# Side-chain replacements in a minibinder against a C-type lectin domain

The target is a C-type lectin domain-containing protein from Verrucomicrobiota.

Target sequence: MMKHVLILLWMLMGMSLAQQPASPKPPLGVPADAKLFNGKWYAVILDKADWQAAQSRCKQKGGQLVCIHDKATSDFITSLTKLRVWLGATDEKVDGKWVWVDGKEMTFTNWAKGDPSNTQGRETCLRTGAGGLWSDTPKSWDAYAEFQVVGYICEWKAR

Starting binder sequence: QEEEEKEEQRKEDQIQIEDIMEMLIQIIQKKIQNPTNGGLFTPDELQQISILLDVLILLLKKKAAQ

Folding the sequences together gives this model.
């Protein structure tokens, strides 16, 4: 009888100690279903848009298209959706030179095999493709019709 | 190599079909479990459903043509 009471109390204490605190709520203007990761909020927005419209709509919500500077962030972004979405980089200023919307040059990459194609003379934009790997798509193409790009990922600073 | 790339594309398309169907089911289940807006979909919910259905139809037509 005493052993069963102690085992039960130990299990109850273990359950209480394993309880995680409630997730913080995203700030006003950030979608209620946004996910917090490493000091930023992230949300997948299902919205038919070209890359420039996607960036503008993230900015209208107080954020920007997602910037990915390391593997941990890339893995987290891949976990958010299997659908094809815009990411926050382009090579519009110098063909083949990718810059994130936060102004940083691209150093970490997650390109699909054979990408970027670096289509000469075309402004290209970053999207996800197979397995969450990266592909480039010319700004002038209908990415919704050609590649089923159905939305974008915005990011917000946590504060 | 060309056949391997076609098969990988088919696998990716099938994963996307399944993910879209699951997202549609979840939208419907959430409405049934919590019938906000009098049980009607809001304009934002209808836009999400419309985009998902459009992509689903494109992928299903692509699959049927194979």
């Amino acid at each position: 009888m005493m052993k069963h009471v102690l085992i039960l109390l130990w299990m109850l204490m273990g359950m209480s100690l394993a309880q995680q605190p409630a997730s913080p709520k995203p700030p006003l203007g950030v979608p209620a279903d946004a996910k917090l990761f490493n000091g930023k909020w992230y949300a997948v927005i299902l919205d038919k848009a070209d890359w420039q419209a996607a960036q503008s709509r993230c900015k209208q919500k107080g954020g920007q298209l997602v910037c990915i500077h390391d593997k941990a962030t890339s893995d987290f972004i891949t976990s958010l959706t299997k659908l094809r979405v815009w990411l926050g980089a382009t090579d519009e200023k110098v063909d083949g030179k990718w810059v994130w919307v936060d102004g940083k040059e691209m150093t970490f990459t997650n390109w699909a095999k054979g990408d970027p194609s670096n289509t000469q003379g075309r402004e290209t934009c970053l999207r996800t493709g197979a397995g969450g790997l990266w592909s480039d798509t010319p700004k002038s193409w209908d990415a919704y019709a050609e590649f089923q790009v159905v939305g974008y990922i915005c990011e917000w600073k946590a504060r | 190599q060309e056949e391997e790339e076609k098969e990988e594309q088919r696998k990716e398309d099938q994963i996307q079909i399944e993910d879209i169907m699951e997202m549609l089911i979840q939208i419907i289940q959430k409405k049934i479990q919590n019938p906000t807006n009098g049980g009607l979909f809001t304009p934002d919910e209808l836009q999400q459903i419309s985009i998902l259905l459009d992509v689903l139809i494109l992928l299903l037509k692509k699959k049927a043509a194979q």

All structures and outcomes described here come from computation, not from experiment.

## Trial 1

The binder receives V to A at position 55, in helix 2. According to the structural model, this greatly increases binding to the target.

The starting design cannot be placed reliably on the target. In the variant, binder A55 rests against target Y144 and Q148, and its backbone hydrogen-bonds to Y144. A lone methyl group probably lets the helix approach more closely than branched valine does. This variant becomes the current lead.

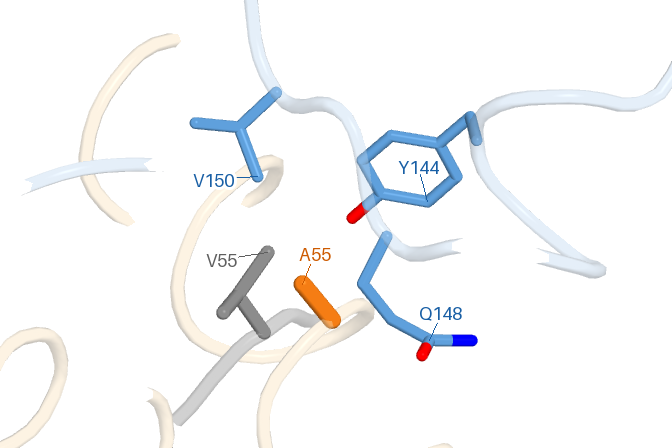
V to A at position 55, with the old side chain in gray, the new one in orange, and target Y144, Q148 and V150 in blue. Dashes in these pictures mark polar contacts in a single prediction; the discussion ignores those that don't recur across predictions.

## Trial 2

Given K to N at position 62, in helix 2, predicted binding drops sharply.

Binder K62 only grazes target E146, and N62 has no lasting contact. So slight a contact hardly explains the loss, although lysine may attract the glutamate from a distance. The current lead keeps K62.

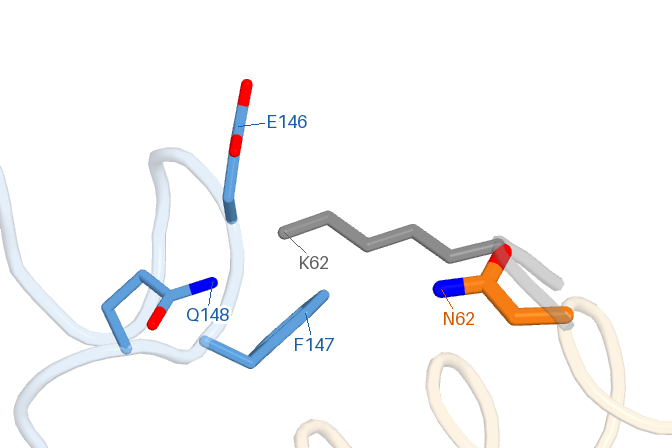
K to N at position 62, with target E146, F147 and Q148.

## Trial 3

A variant of the current lead carries I to V at position 15, Q to H at position 48 and L to V at position 59. It is predicted to be much the weaker binder.

In the current lead, binder I15 lies against target A130, binder Q48 against target L46, and binder L59 against target Q148. The variant has no dependable placement. The shorter valines may fail to reach their partners, but the three effects cannot be separated. None is kept.

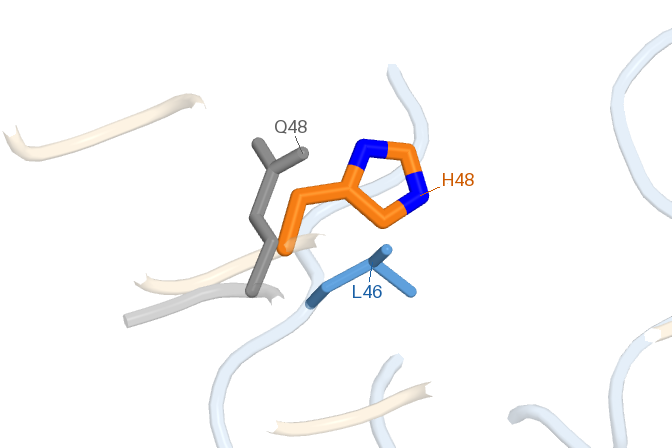
Q to H at position 48, with target L46.

## Trial 4

The replacements are D to T at position 19, in helix 1, and Q to N at position 47, in helix 2. In the model, they increase binding.

Binder D19 touches target K82, whereas T19 also reaches target L83, whose hydrocarbon plausibly suits threonine's methyl better than a carboxylate. Binder N47 brushes target L46, where Q47 had no stable partner. Binder Q16 also gains contact with target L83 and a hydrogen bond to the backbone of target R84. The replacements share the credit, and both enter the current lead.

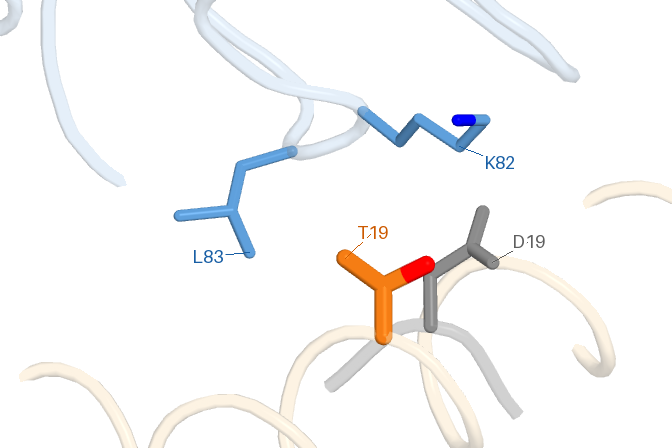
D to T at position 19, with target K82 and L83.

## Trial 5

With S to V at position 50, in helix 2, computed binding drops.

Binder S50 skims target Y144, and V50 holds no contact. Elsewhere, binder E12, Q16 and I51 lose hydrogen bonds to target R84, Q148 and Y144, respectively. New contacts, including a salt bridge from binder D54 to target K48, do not compensate. These scattered changes suggest that the whole binder shifts. S50 stays.

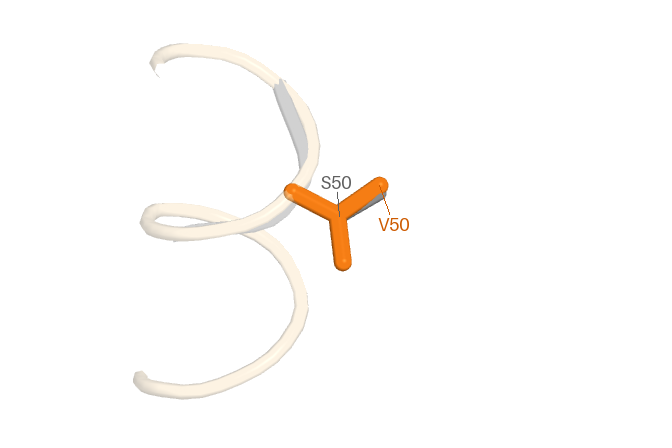
S to V at position 50, with no target residue near enough to be drawn.

## Trial 6

This variant combines E to F at position 12, L to F at position 52 and L to I at position 58. It is expected to bind far more weakly than the current lead.

Binder E12 contacts target A130 and hydrogen-bonds through its backbone to target R84. Binder L52 covers target L46 and L83, while binder L58 meets target Y144 and Q148. After the replacements, no reliable binding arrangement emerges. The rings may crowd the interface, or isoleucine's branching may fit poorly. All three are discarded.

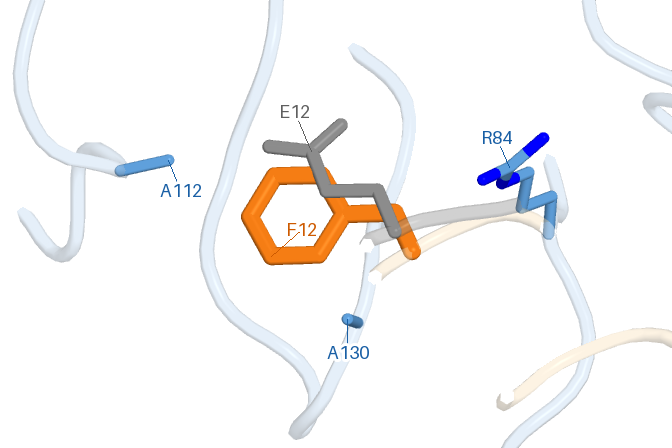
E to F at position 12, with target R84, A112 and A130.

## Trial 7

The replacements are Q to I at position 16, I to W at position 51 and A to Y at position 55. According to the model, they greatly decrease binding.

Binder Q16 hydrogen-bonds to the target backbone at R84 and Q148, which an isoleucine side chain cannot do. Binder I51 and A55 both offer their backbones to target Y144, a close approach that large rings could obstruct. The variant cannot be positioned with confidence, and the current lead stands.

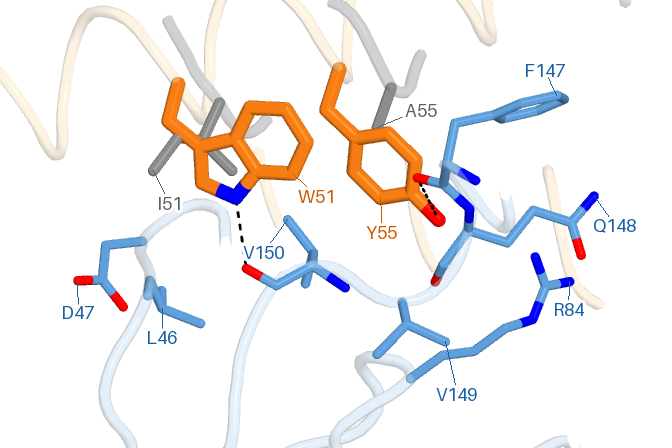
I to W at position 51 and A to Y at position 55, with target residues including D47, Q148 and V150.

## Trial 8

Given I to L at position 51 and A to S at position 55, modelled binding falls steeply.

Binder L51 keeps the contacts with target D47 and V150 and adds K48, while binder S55 hydrogen-bonds to target Q148. However, both positions lose their backbone bonds to target Y144, and binder L52 leaves target L46 and L83. Even conservative replacements seem able, together, to unseat helix 2. Neither is retained.

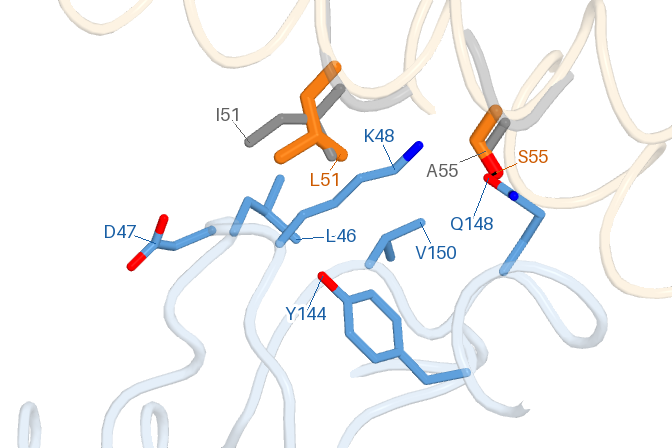
I to L at position 51 and A to S at position 55, with target residues including D47, Y144 and Q148.

## Trial 9

A variant is built with T to A at position 19, I to V at position 51 and A to R at position 55. Its predicted binding is far weaker than that of the current lead.

Binder A19 keeps target K82 but loses L83. Binder V51 still meets target D47 and V150, and binder R55 lies along target Q148 and V150. Yet binder positions 51, 54, 55 and 58 all lose their contacts with target Y144, perhaps because arginine needs too much room. A new salt bridge from binder E22 to target K82 does not offset this, and the variant is set aside.

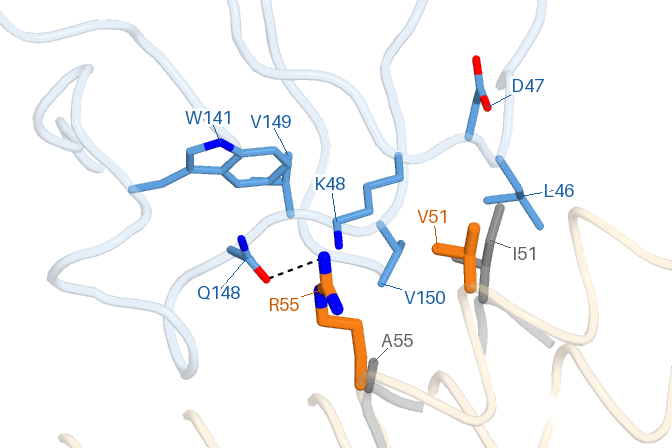
A to R at position 55 and I to V at position 51, with target residues including D47, Q148 and V150.

## Trial 10

Helix 1 receives I to V at position 15 and I to F at position 20. The model indicates a large decrease in binding.

Binder I15 sits against target A130, and binder I20 only just reaches target L83. The variant finds no convincing placement. V15 also appears in trial 3, which casts suspicion on it, but it is never tested alone. Both isoleucines remain.

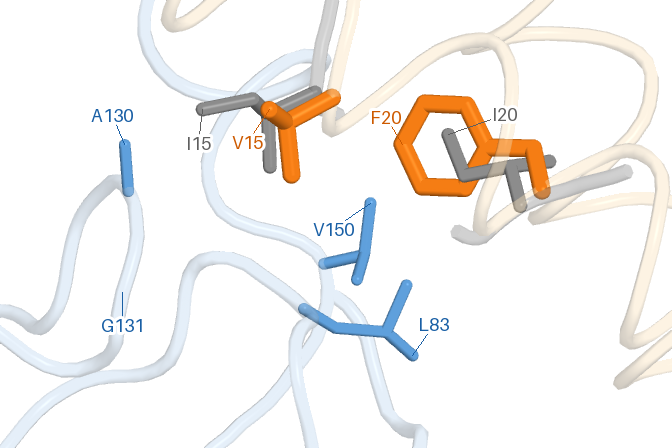
I to F at position 20 and I to V at position 15, with target L83, A130, G131 and V150.

## Trial 11

With E to D at position 12, M to T at position 23 and I to V at position 51, predicted binding rises.

Binder D12 keeps the contacts of E12, adding a salt bridge to target R84 and a hydrogen bond to the backbone of target A130. The shorter side chain appears to place its carboxylate better. Binder T23 only grazes target L46 and L83, whereas M23 rested against L83. Binder V51 preserves the contacts of I51, including the bond to target Y144, so valine alone is unlikely to explain trial 9.

Binder N47 also gains a hydrogen bond to target D47, and binder L52 reaches target V150. No single contribution is isolated, and all three replacements pass into the current lead.

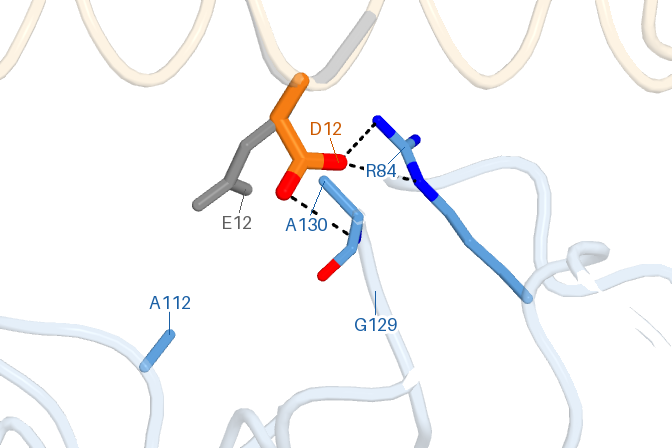
E to D at position 12, with target R84, A112, G129 and A130.

## Trial 12

The next variant has D to W at position 13, N to Y at position 47 and Q to I at position 48. It is computed to be a much weaker binder than the current lead.

Binder D13 forms a salt bridge with target R84, while W13 finds no steady partner. Binder D12 also loses target A130, and binder Q16 loses target L83. Because binder Y47 and I48 retain contact with target D47 and L46, respectively, the trouble probably lies in helix 1. None of the three is adopted.

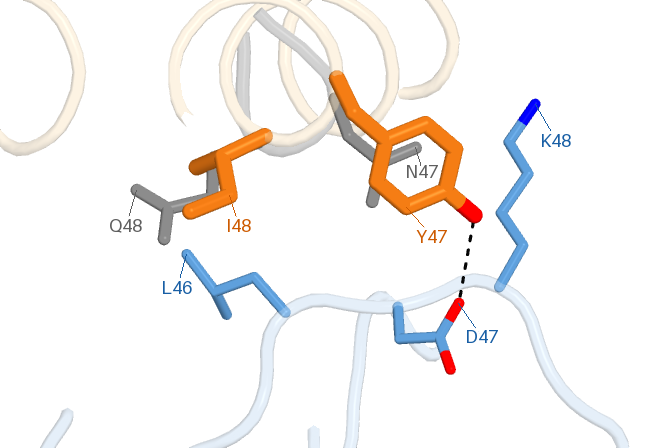
N to Y at position 47 and Q to I at position 48, with target L46, D47 and K48.

## Trial 13

The replacements are Q to I at position 16 and L to T at position 59. In the structural model, they strongly reduce binding.

Binder I16 still touches target R84 but gives up L83 and the hydrogen bonds to the target backbone. Binder T59 trades leucine's packing against target Q148 for a hydrogen bond. Leaving backbone groups without partners may be costly, though the lost packing could matter too. The current lead is unchanged.

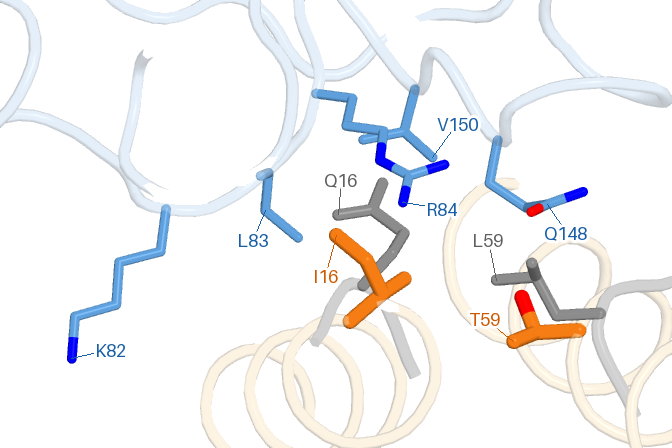
Q to I at position 16 and L to T at position 59, with target residues including L83, R84 and Q148.

## Trial 14

Given N to R at position 47, expected binding stays about level.

Binder N47 hydrogen-bonds to target D47. R47 makes a salt bridge there and also bonds to the backbone of target L46. The cost of ordering a long charged side chain and stripping away its water may cancel the gain. The current lead keeps N47.

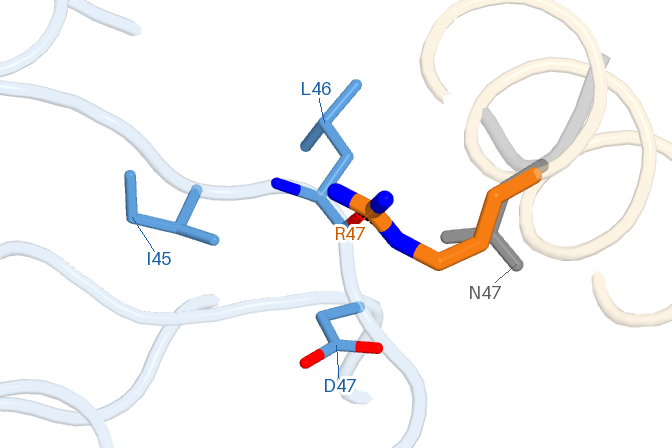
N to R at position 47, with target I45, L46 and D47.

## Trial 15

The variant with N to K at position 47 is modelled as neither clearly stronger nor weaker than the current lead.

Binder K47 likewise replaces the hydrogen bond to target D47 with a salt bridge. Charge pairing here seems to offer little beyond what a neutral amide provides, and N47 stays.

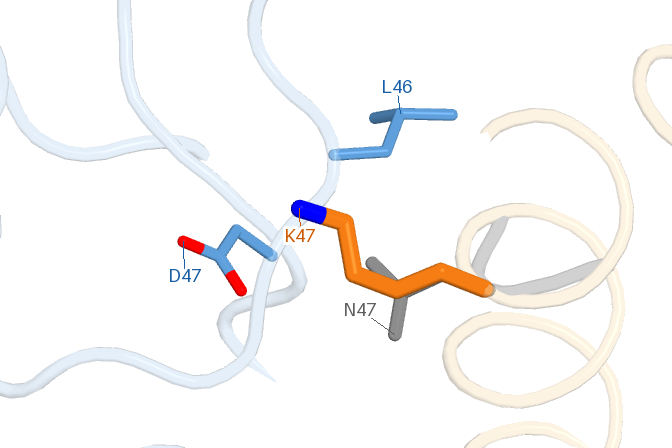
N to K at position 47, with target L46 and D47.

## Trial 16

According to the model, A to K at position 55 greatly decreases binding.

Binder A55 nestles against target Y144 and Q148, whereas the K55 variant has no trustworthy placement. This single replacement supports the inference from trial 1 that space here is tight, as do, less directly, the combinations containing tyrosine, serine or arginine. A55 is retained.

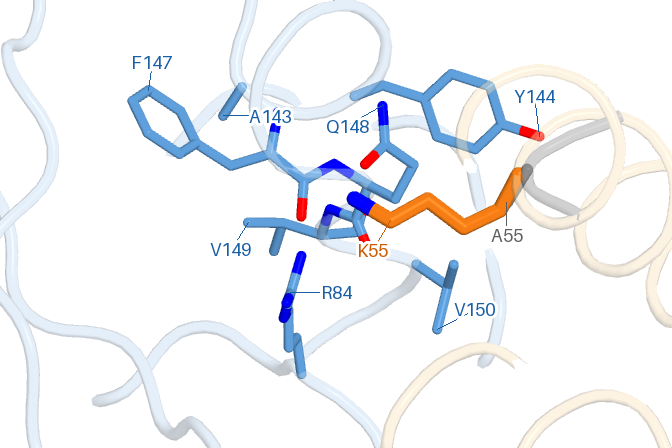
A to K at position 55, with the variant laid onto the current lead's pose and target residues including Y144, Q148 and V150.

## Trial 17

With Q to Y at position 16 and V to I at position 51, computed binding holds roughly steady.

Binder Y16 preserves glutamine's packing and its hydrogen bonds to the target backbone at R84 and Q148. Set beside the isoleucine variants, this suggests that hydrogen bonding matters more than size at position 16. Binder I51 adds contact with target K48, while binder N47 and L52 lose target D47 and V150, respectively. The current lead stands.

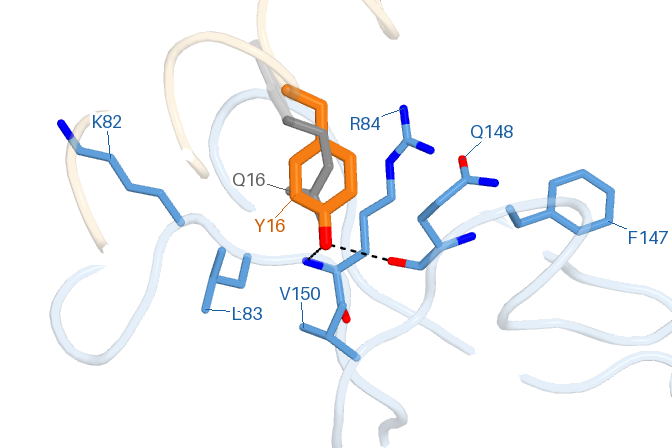
Q to Y at position 16, with target residues including L83, R84 and Q148.

## Trial 18

The variant with L to H at position 58, in helix 2, is built from the current lead. It is predicted to be the weaker binder.

Binder L58 leans on target Y144 and Q148. H58 keeps Q148 and hydrogen-bonds to the backbone of target A145, but both it and binder A55 stop packing against Y144. The new polar bond apparently cannot replace nonpolar contact with the ring. L58 remains.

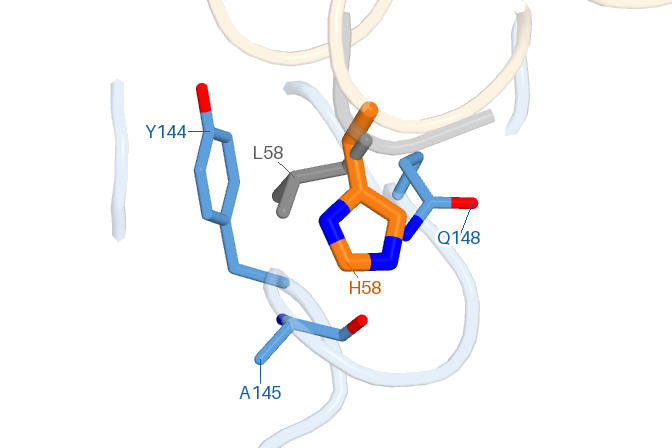
L to H at position 58, with target Y144, A145 and Q148.

## Trial 19

Given D to T at position 12, in helix 1, modelled binding drops sharply.

Binder T12 still touches target A130 and hydrogen-bonds to target R84, but it lacks aspartate's salt bridge and its bond to the A130 backbone. With nothing else replaced, the loss points to the value of a well-placed carboxylate. D12 stays.

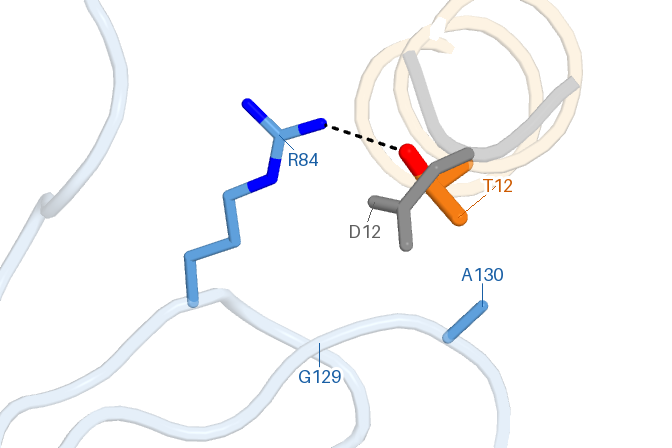
D to T at position 12, with target R84, G129 and A130.

## What this target wants from a binder

The best design overall comes from trial 11 and is predicted to bind far more strongly than the start. It carries D12, T19, T23, N47, V51 and A55.

Final binder sequence: QEEEEKEEQRKDDQIQIETIMETLIQIIQKKIQNPTNGGLFTPDELNQISVLLDALILLLKKKAAQ

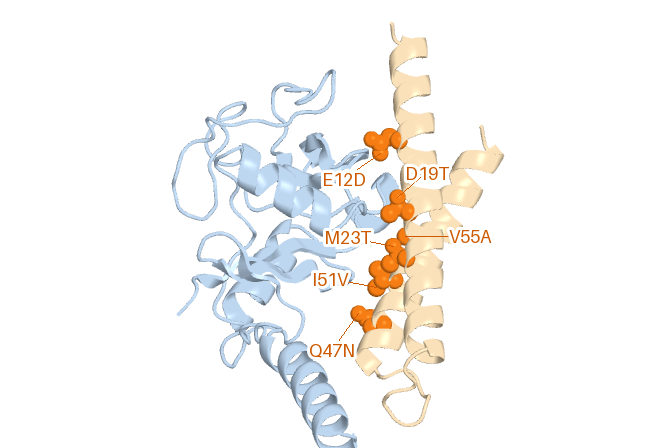
The whole final complex, with the target in pale blue, the binder in pale orange and the side chains that differ from the start as orange spheres.

On binder helix 1, the predictions favor aspartates at positions 12 and 13 to pair with target R84, with the firmer evidence at 12. Position 16 suits a side chain that can hydrogen-bond to the target backbone, such as glutamine or tyrosine. Threonine at 19 spans target K82 and L83.

On helix 2, they favor close packing: alanine at 55 and leucine at 58 against target Y144 and Q148, valine or isoleucine at 51 against target V150, leucine at 52 against target L46 and L83, and leucine at 59 against target Q148. Binder position 47 accepts asparagine, arginine or lysine about equally. Binder S50 and K62 are worth keeping despite their slight contacts.

The predictions disfavor larger side chains at 55, loss of the carboxylate at 12, and new polar contacts gained at the expense of packing around target Y144.